Antibody Fv substitutions against Xylella fastidiosa phosphocarrier protein HPr

Target, HPr: MLEHELIVTNKLGLHARATAKLVQTMSKFQSNTTLSTKGREVNAKSIMGVMLLAASQGTVIRVRIDGEDEHTAMQALSELFENRFNEDT

Starting Fv, with VH and VL each numbered sequentially: VH: QVQLQESGPGLVKPSQTLSLTCSFSGFSESIILIRIGWIRQPSGKGLEWLAHIYMSGKKFYNPSLKSRLTISKDTSKNQVSLKITSVTAADTAVYFCAHLGLKGRPFDYWGQGTLVTVSS VL: DIQMTQSTSSLSASVGDRVTITCRASQSVDLYLNWYQQKPGKAVKLLIYYTNYLQSGVPSRFSGSGSGTDYTLTISSLQQEDFATYFCQQVYDYPFTFGQGTKLEIK

Folding the sequences together gives this model.
């Protein structure tokens, strides 16, 4: 089980398009991924769940990944955040 | 705990290749999530980012120096290496390796630096 | 390339003073701004990342602020151990670039 904190750095935050990319990315992995901020905890493979975080730019997200492919899942998620969900060119 | 240590030649002649090695230890995260960069500082001057590498394989170079730089890794030894070809006096500096963190891309842990002098 | 300018190269202050160090980017860096401390003979130390997040183990007297092109490091009550050189850095776009540094000296 891995745990890291990531910062939502894209200008629009975890809105519909960024959420779809996050869910699509994490759905490729067998690991269970949980995103949490300020007491709210959601499944990263659930579009409705991730939308409910309503995380804006600058929000710190705690990420927990547990499974056989947890290391490559964390790498993929961290790169998606780092690349600002490919939105802020 | 977390430690980074640079190793370099001290003195290099102009036109030769400068080779640097960063040995790191004490990170609690998986090696695939570790990222190591090189920053240099000429005497009495500012800091210049040179390159960094993700231990998963991605490489990033300062475009102004890219033709002279090669960054590489040895995962089994927890080492990252940097080569700078065709050195001149302008390459005289203290060379640091540093860890590039996941959260907001900070260089959060640095080595002590190693001085490299380019002189005839 | 994004140029980072620290307009003050040297600043004199006394223990207990409130000190402000500024950093200006040639274009918006959208909060991707870090602050580092360097003392002679010591490793460079991260203080602040992403504009205003405090690195673990850094005293709470350090804080950061800013947006767009203009960023500030503040030391609320200067201590003896805070005399050092301070660098800002942008990590918005490649190449990552640093300011030239502000040396904080004892008055």
């Amino acid at each position: 089980m891995l745990e890291h904190e990531l910062i939502v750095t894209n200008k629009l935050g975890l809105h519909a398009r960024a959420t779809a990319k996050l869910v699509q990315t994490m759905s490729k992995f067998q690991s269970n991924t949980t995103l949490s901020t300020k007491g709210r905890e959601v499944n990263a493979k659930s579009i409705m769940g991730v939308m409910l975080l309503a995380a804006s730019q600058g929000t710190v997200i705690r990420v927990r990944i547990d499974g056989e492919d947890e290391h490559t899942a964390m790498q993929a998620l961290s790169e998606l955040f780092e690349n600002r969900f490919n939105e802020d060119t | 705990q977390v430690q980074l240590q640079e190793s370099g030649p001290g003195l290099v002649k102009p036109s030769q290749t400068l080779s640097l090695t960063c040995s790191f230890s004490g990170f609690s995260e998986s090696i695939i999530l570790i990222r190591i960069g090189w920053i240099r500082q000429p005497s009495g001057k500012g800091l210049e980012w040179l390159a960094h590498i993700y231990m998963s394989g991605k490489k990033f170079y300062n475009p102004s120096l890219k033709s002279r730089l090669t960054i590489s890794k040895d995962t089994s030894k927890n080492q990252v290496s940097l080569k700078i070809t065709s050195v001149t006096a302008a390459d005289t500096a203290v060379y640091f390796c540093a860890h590039l963190g996941l959260k907001g891309r900070p260089f959060d842990y640095w080595g002590q630096g190693t001085l490299v002098t380019v002189s005839s | 390339d994004i140029q980072m300018t620290q307009s003050t190269s040297s600043l004199s202050a006394s223990v207990g003073d409130r000190v402000t160090i500024t950093c200006r980017a040639s274009q918006s860096v959208d909060l991707y701004l870090n602050w580092y401390q360097q003392k002679p003979g010591k490793a460079v130390k991260l203080l602040i990342y992403y504009t205003n997040y405090l690195q673990s183990g850094v005293p709470s007297r350090f804080s950061g602020s800013g947006s767009g092109t203009d960023y500030t490091l503040t030391i609320s009550s200067l201590q003896q151990e805070d005399f050092a050189t301070y660098f800002c850095q942008q990590v918005y776009d490649y190449p990552f670039t640093f300011g030239q540094g502000t040396k904080l000296e004892i008055k």

All structures and binding effects described here are computed predictions, not measurements.

1. Problem: Do methionine in place of VH Leu33 and histidine in place of VH Tyr54 reduce the binder's hold on the target? Solution: No, the predicted hold is about the same, so the starting design remains the template, the best design so far. Met33 rests against target Met74 and Gln75 as leucine does, while His54 gives up tyrosine's hydrogen bond to target Glu82.

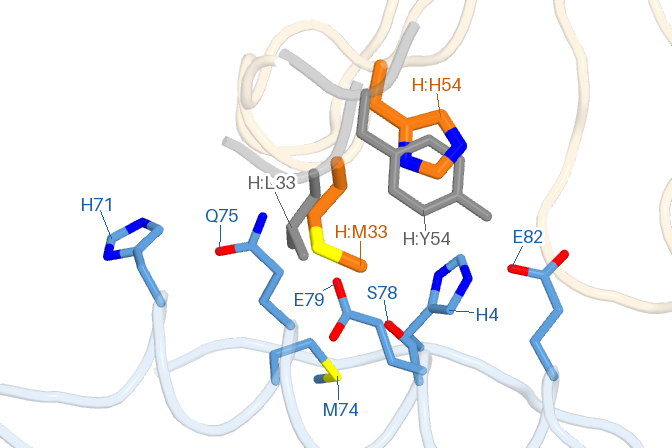
Methionine at VH 33 and histidine at VH 54 near target Met74, Gln75 and Glu82, with old side chains gray, new ones orange and target residues blue. Only one of the repeated predictions is pictured each time, with dashes for its possible hydrogen bonds; the text counts only contacts that most of the models share.

2. Problem: Would you tell me whether the variant with threonine in place of VH Arg35 binds more tightly or more loosely than the template? Solution: Far more loosely, by prediction. Arg35, in CDR-H1, forms a salt bridge with target Glu82, which short, neutral threonine presumably cannot replace. The variant cannot be placed reliably on the target.

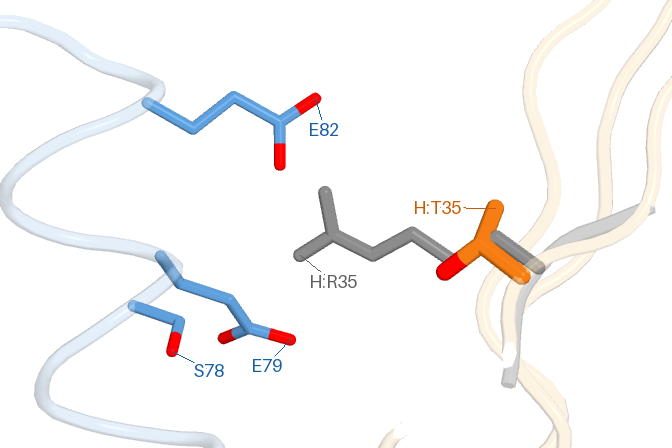
Threonine in place of VH Arg35, with target Ser78, Glu79 and Glu82.

3. Problem: May I ask whether the variant with phenylalanine in place of VL Tyr49 and threonine in place of VL Tyr53 should bind worse? Solution: Yes, it is predicted to bind worse. Both tyrosines lie against target Ile7, and Tyr53 also meets target Val60 and hydrogen-bonds to the Gly58 backbone. Phe49 only grazes Ile7 and Thr53 makes no lasting contact, so poorer cover of this hydrophobic patch may be responsible.

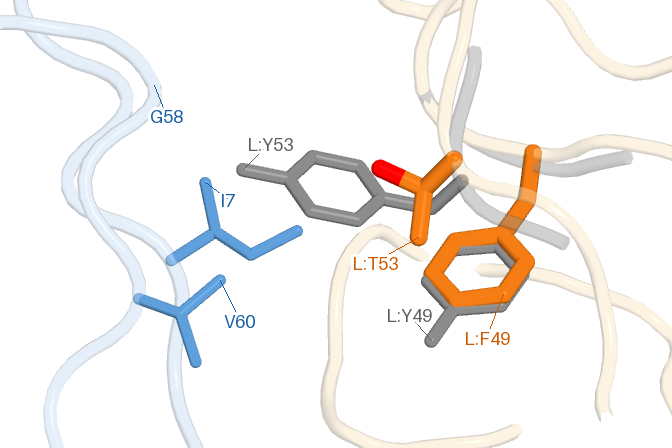
Phenylalanine at VL 49 and threonine at VL 53, with target Ile7, Gly58 and Val60.

4. Problem: What is leucine in place of VH Ser56 likely to do to binding? Solution: It is predicted to diminish it. This CDR-H2 position trades a hydrogen bond to target Gln75 for nonpolar contact, and CDR-H1 loses packing against target His4, His71 and Gln75. New contacts nearby apparently do not compensate.

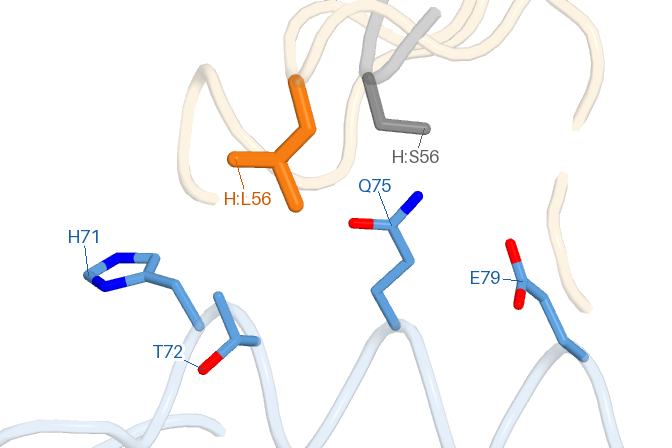
Leucine in place of VH Ser56, with target His71, Gln75 and Glu79.

5. Problem: In your view, does arginine in place of VH Tyr54 make the binder stick better? Solution: Yes, predicted binding improves, and this variant becomes the template. Tyrosine's hydrogen bond to target Glu82 gives way to a salt bridge with target Glu79. A long, positive side chain seems well suited to this acidic helix face.

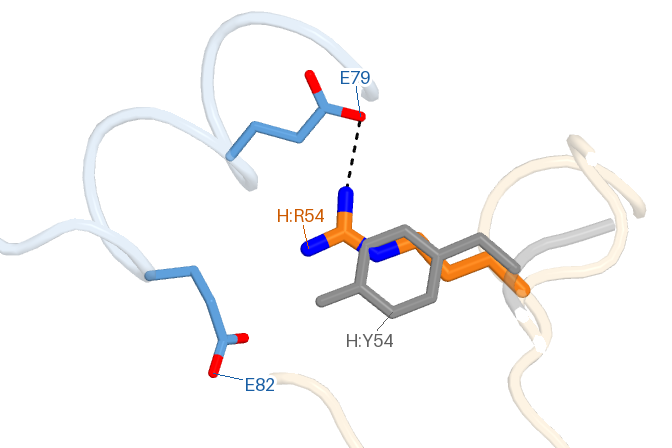
Arginine in place of VH Tyr54, with target Glu79 and Glu82.

6. Problem: Can you tell me whether serine in place of VH Lys103 damages the interface? Solution: Probably; predicted binding seems to suffer, and the template stays. Lys103, in CDR-H3, stretches across target Glu5, Ile7 and Val60 and pairs with the Glu5 charge. Serine instead touches target Leu6 and hydrogen-bonds to the Ile7 backbone, perhaps only partial compensation here.

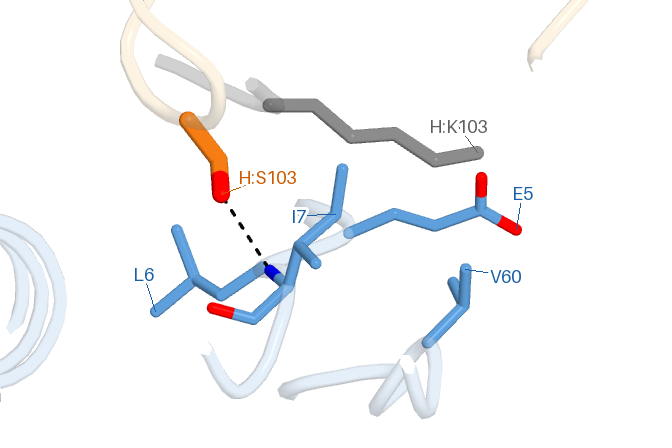
Serine in place of VH Lys103, with target Glu5, Leu6, Ile7 and Val60.

7. Problem: If you don't mind my asking, does lysine in place of VH Arg35 reduce the hold? Solution: Yes, the predicted hold is reduced. The salt bridge to target Glu82 survives, so charge alone appears insufficient. Arginine's longer reach and broad guanidinium group may fit this carboxylate better.

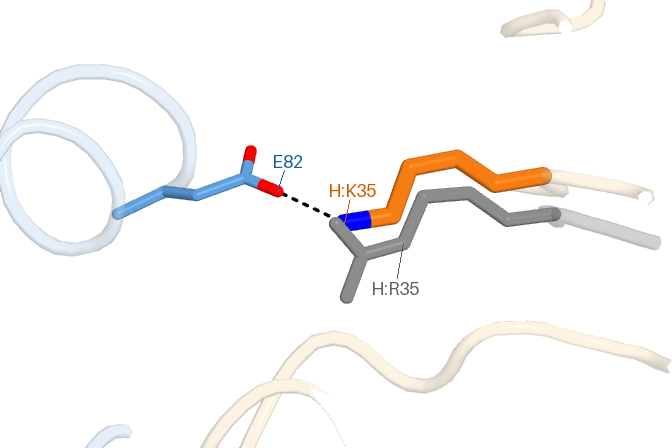
Lysine in place of VH Arg35, with target Glu82.

8. Problem: With VH Arg54 now present, does leucine in place of VH Ser56 make binding tighter or looser? Solution: Neither; the variant is predicted to bind about as well, and the template stays. Leucine again replaces the hydrogen bond to target Gln75 with packing. This time Arg54 gains contact with Gln75 and a salt bridge to target Glu82, which may offset the loss.

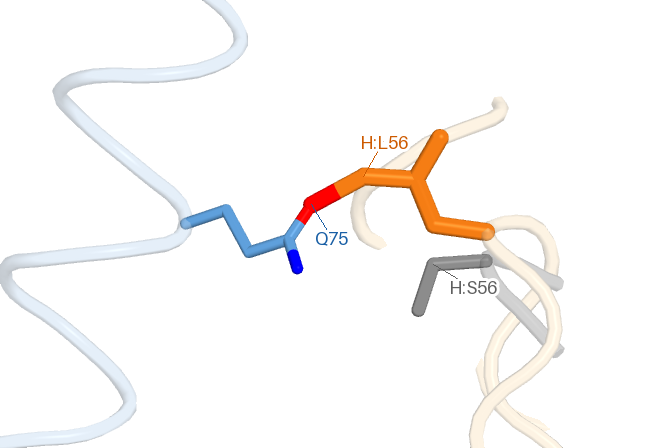
Leucine in place of VH Ser56, with target Gln75.

9. Problem: Should the variant with asparagine in place of VH Glu29 bind worse than the template? Solution: No, it is predicted to bind about the same and is not kept. Either side chain only brushes target His4, suggesting that charge matters little at this edge of CDR-H1.

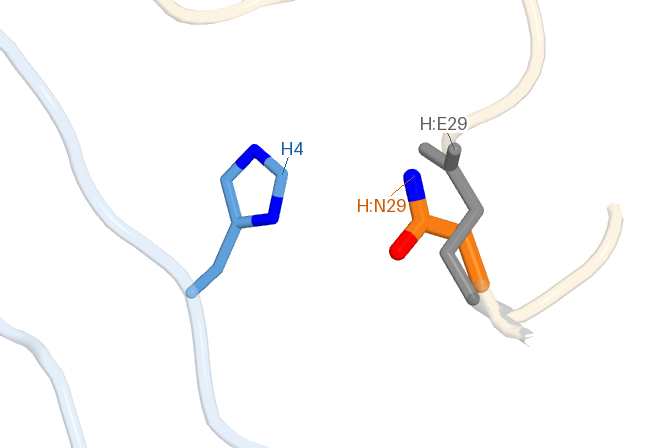
Asparagine in place of VH Glu29, with target His4.

10. Problem: What is tyrosine in place of VH Lys103 likely to do to binding? Solution: It is predicted to diminish it greatly. No dependable bound arrangement emerges, so the new contacts are unknown. A rigid ring may fit poorly where flexible lysine lies along the target strand and reaches Glu5.

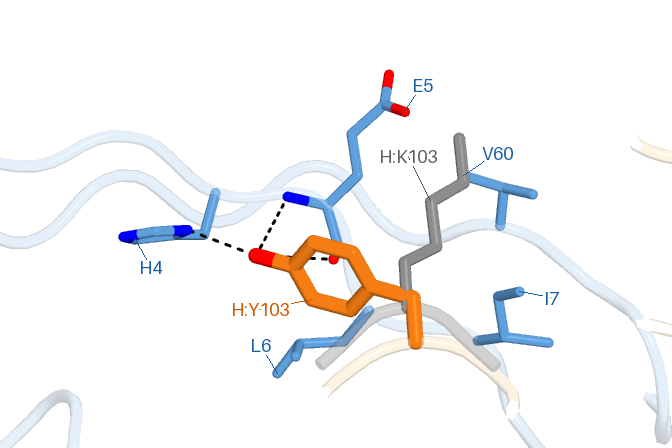
Tyrosine in place of VH Lys103, with target Glu5, Ile7 and Val60.

11. Problem: Do histidine in place of VH Arg54 and glycine in place of VL Leu31 make the binder stick better? Solution: No, they make predicted binding worse. His54 loses the salt bridge to target Glu79, and Gly31 loses a faint touch on target Gln57. The salt bridge looks the larger loss, but this variant does not separate the substitutions.

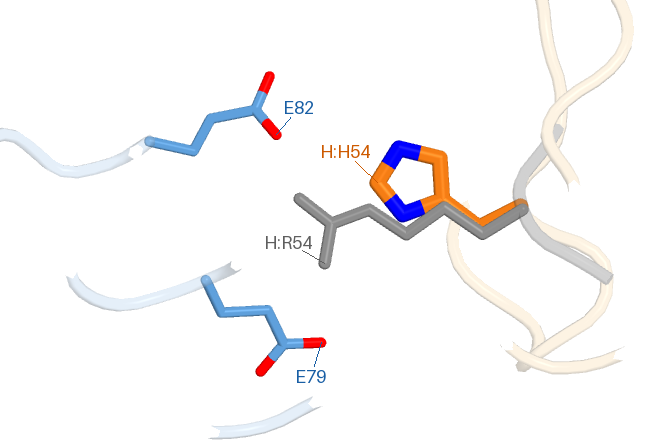
Histidine in place of VH Arg54, with target Glu79 and Glu82.

12. Problem: Does phenylalanine in place of VL Tyr53 damage the interface? Solution: No, it slightly benefits predicted binding and joins the template. The CDR-L2 ring still covers target Ile7 and Val60, though the hydrogen bond to the target Gly58 backbone disappears. Nonpolar contact therefore seems to matter more here than the hydroxyl.

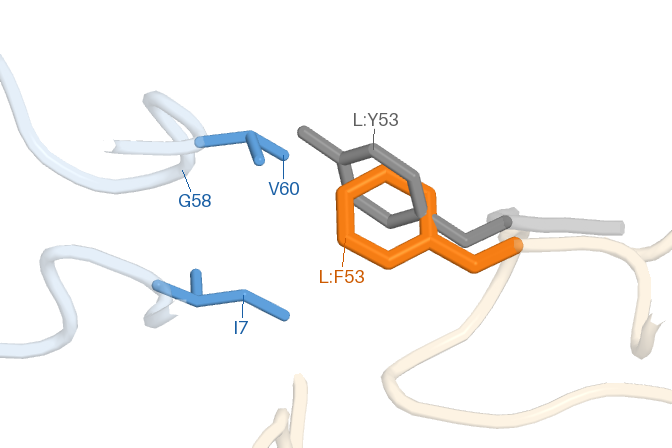
Phenylalanine in place of VL Tyr53, with target Ile7, Gly58 and Val60.

13. Problem: Do glutamine in place of VH Ile32 and tyrosine in place of VH Ser56 reduce the hold? Solution: Yes, the predicted hold is sharply reduced. In the template, Ile32 sits against target His71, Thr72 and Gln75, and Ser56 hydrogen-bonds to Gln75. Crowding along this helix is conceivable, but the variant yields no trustworthy complex to show it.

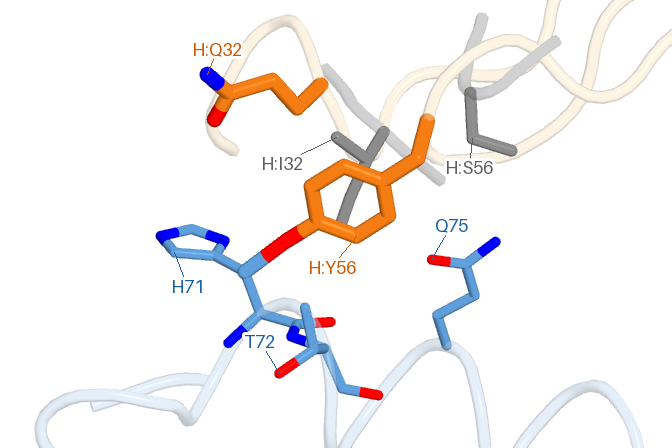
Glutamine at VH 32 and tyrosine at VH 56, with target His71, Thr72 and Gln75.

14. Problem: Does the variant with serine in place of VL Tyr32 and lysine in place of VL Phe53 bind more tightly or more loosely? Solution: More tightly, by prediction, and both substitutions enter the template. Ser32 gives up tyrosine's contacts with target Thr9 and Arg84. Lys53 keeps contact with target Ile7 and Val60 and restores the hydrogen bond to the Gly58 backbone, while VL Tyr49 and Tyr50 gain contacts on that patch. Lysine's nonpolar stem and polar tip plausibly suit it, though neither substitution can be credited alone.

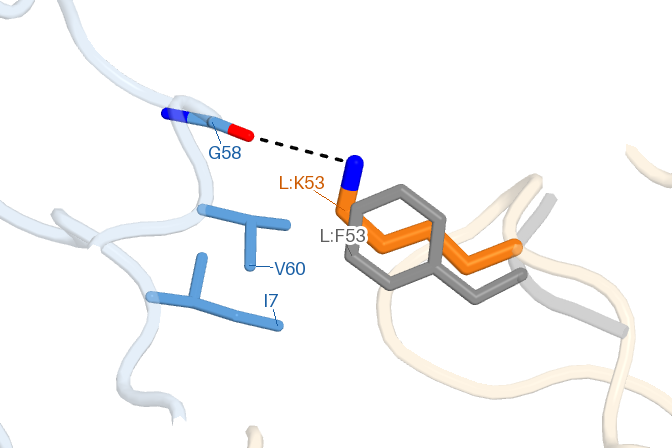
Lysine in place of VL Phe53, with target Ile7, Gly58 and Val60.

15. Problem: May I ask whether the variant with glutamine in place of VL Leu31 should bind worse? Solution: No, predicted binding is about the same, and the template stays. Leucine leans on target Gln57 whereas glutamine hardly reaches it, so this CDR-L1 contact probably contributes little.

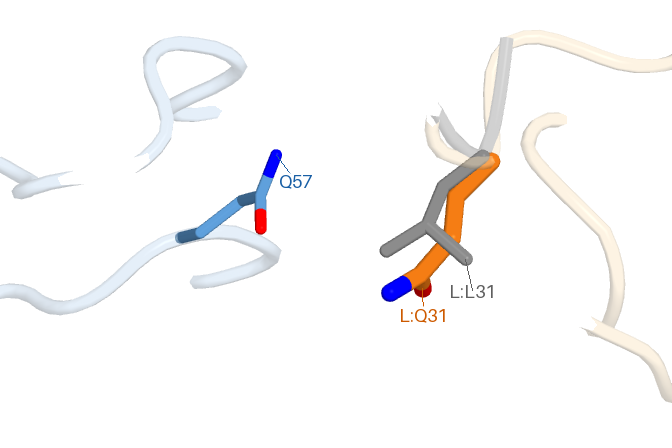
Glutamine in place of VL Leu31, with target Gln57.

16. Problem: What is glutamate in place of VL Tyr92 likely to do to binding? Solution: It is expected to diminish it. Tyr92, in CDR-L3, lies against target Arg84 and hydrogen-bonds to it through its own backbone. Glutamate exchanges these for a salt bridge, apparently a poor trade, perhaps because burying a charge is costly.

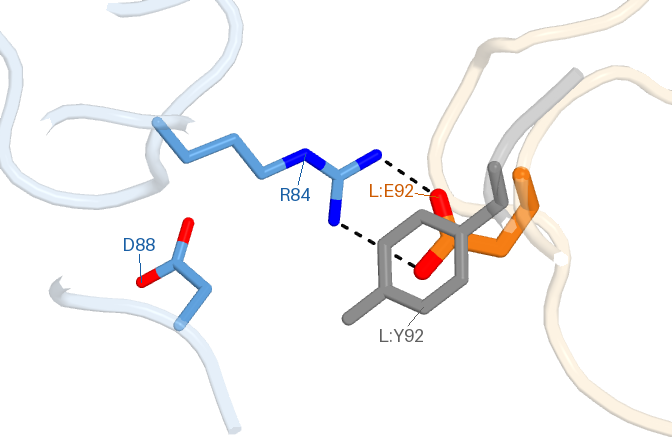
Glutamate in place of VL Tyr92, with target Arg84 and Asp88.

17. Problem: On the present template, does serine in place of VH Lys103 make the binder stick better? Solution: No, predicted binding stays roughly level, and lysine is retained. Serine loses the salt bridge to target Glu5 and the contact with Ile7 and Val60, but hydrogen-bonds to the Glu5 backbone. A small polar residue can apparently compensate in some settings.

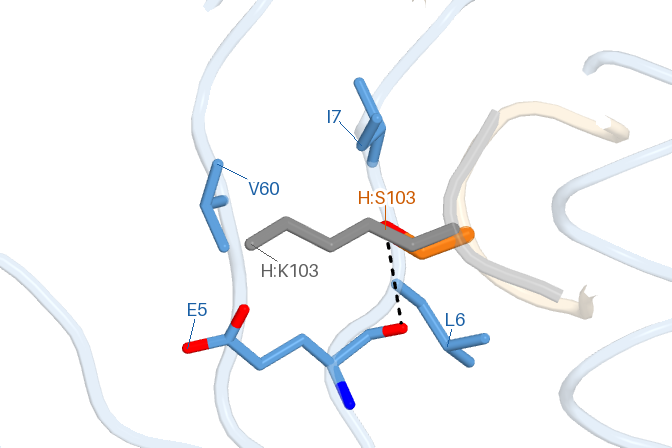
Serine in place of VH Lys103, with target Glu5, Leu6, Ile7 and Val60.

18. Problem: Can you tell me whether glutamine in place of VH Ile32, by itself, damages the interface? Solution: No, it slightly benefits predicted binding and joins the template. Gln32 keeps contact with target His71 but releases Gln75, which VH Arg54 now meets, and VH Lys58 gains a salt bridge to target Glu79. The benefit may thus be indirect. This also points to Tyr56, or the pairing, as the trouble in variant 13, although the templates differ.

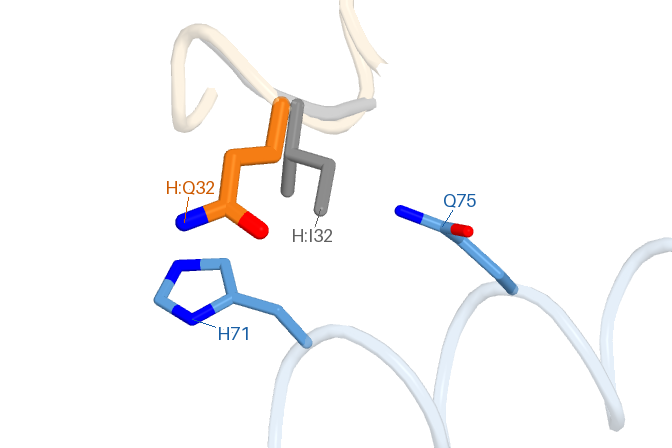
Glutamine in place of VH Ile32, with target His71 and Gln75.

19. Problem: Does tryptophan in place of VH Lys103 reduce the hold? Solution: Yes, the predicted hold is greatly reduced. Tryptophan touches only target Ile7, losing Val60 and the Glu5 salt bridge. Since serine also lacks the charge yet fares much better, aromatic bulk is the likelier cause.

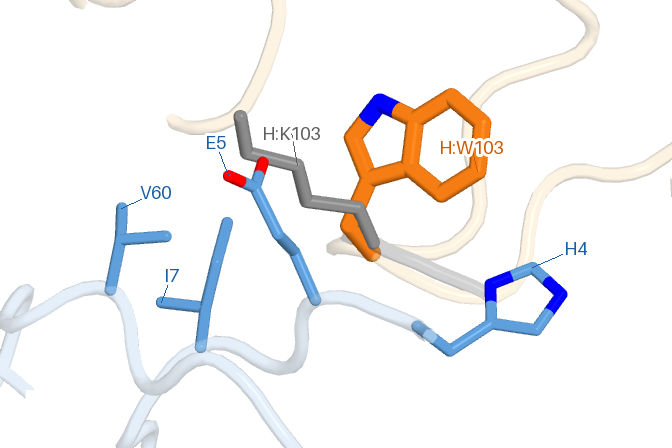
Tryptophan in place of VH Lys103, with target His4, Glu5, Ile7 and Val60.

The best design overall is variant 18: VH: QVQLQESGPGLVKPSQTLSLTCSFSGFSESIQLIRIGWIRQPSGKGLEWLAHIRMSGKKFYNPSLKSRLTISKDTSKNQVSLKITSVTAADTAVYFCAHLGLKGRPFDYWGQGTLVTVSS VL: DIQMTQSTSSLSASVGDRVTITCRASQSVDLSLNWYQQKPGKAVKLLIYYTNKLQSGVPSRFSGSGSGTDYTLTISSLQQEDFATYFCQQVYDYPFTFGQGTKLEIK

It carries glutamine in place of VH Ile32, arginine in place of VH Tyr54, serine in place of VL Tyr32 and lysine in place of VL Tyr53. Its interface is modelled with confidence, and it is predicted to bind far better than the starting design.

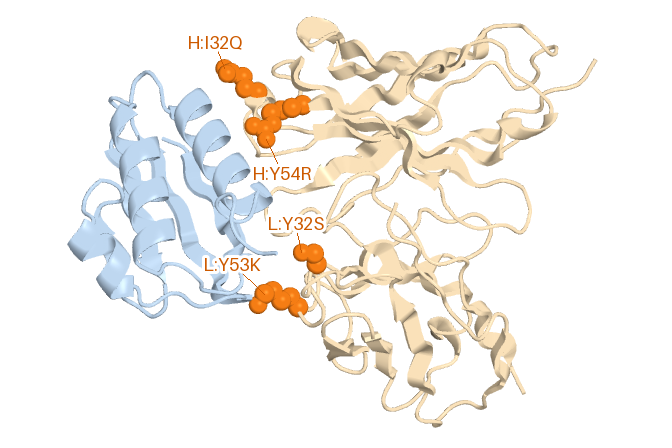
The final complex, with the target pale blue, the binder pale orange and side chains that differ from the start as orange spheres.

Against the target's acidic helix, the predictions favor long, positive side chains: VH Arg35 for Glu82, where even lysine falls short, and VH Arg54, joined by VH Lys58, for Glu79. On the target's strands, they favor a side chain at VL 53 large enough to cover Ile7 and Val60, such as phenylalanine or lysine, supported by VL Tyr49 and Tyr50. Flexible lysine suits VH 103 opposite target Glu5, tyrosine suits VL 92 against target Arg84, and glutamine has a slight edge at VH 32 beside target His71. VH 29 and VL 31 tolerate the amide side chains tried.

The predictions argue most strongly against threonine at VH 35, aromatic rings at VH 103, and tyrosine at VH 56 alongside VH Gln32. They also disfavor uncovering target Ile7, or giving up the packing against target Arg84 for a salt bridge.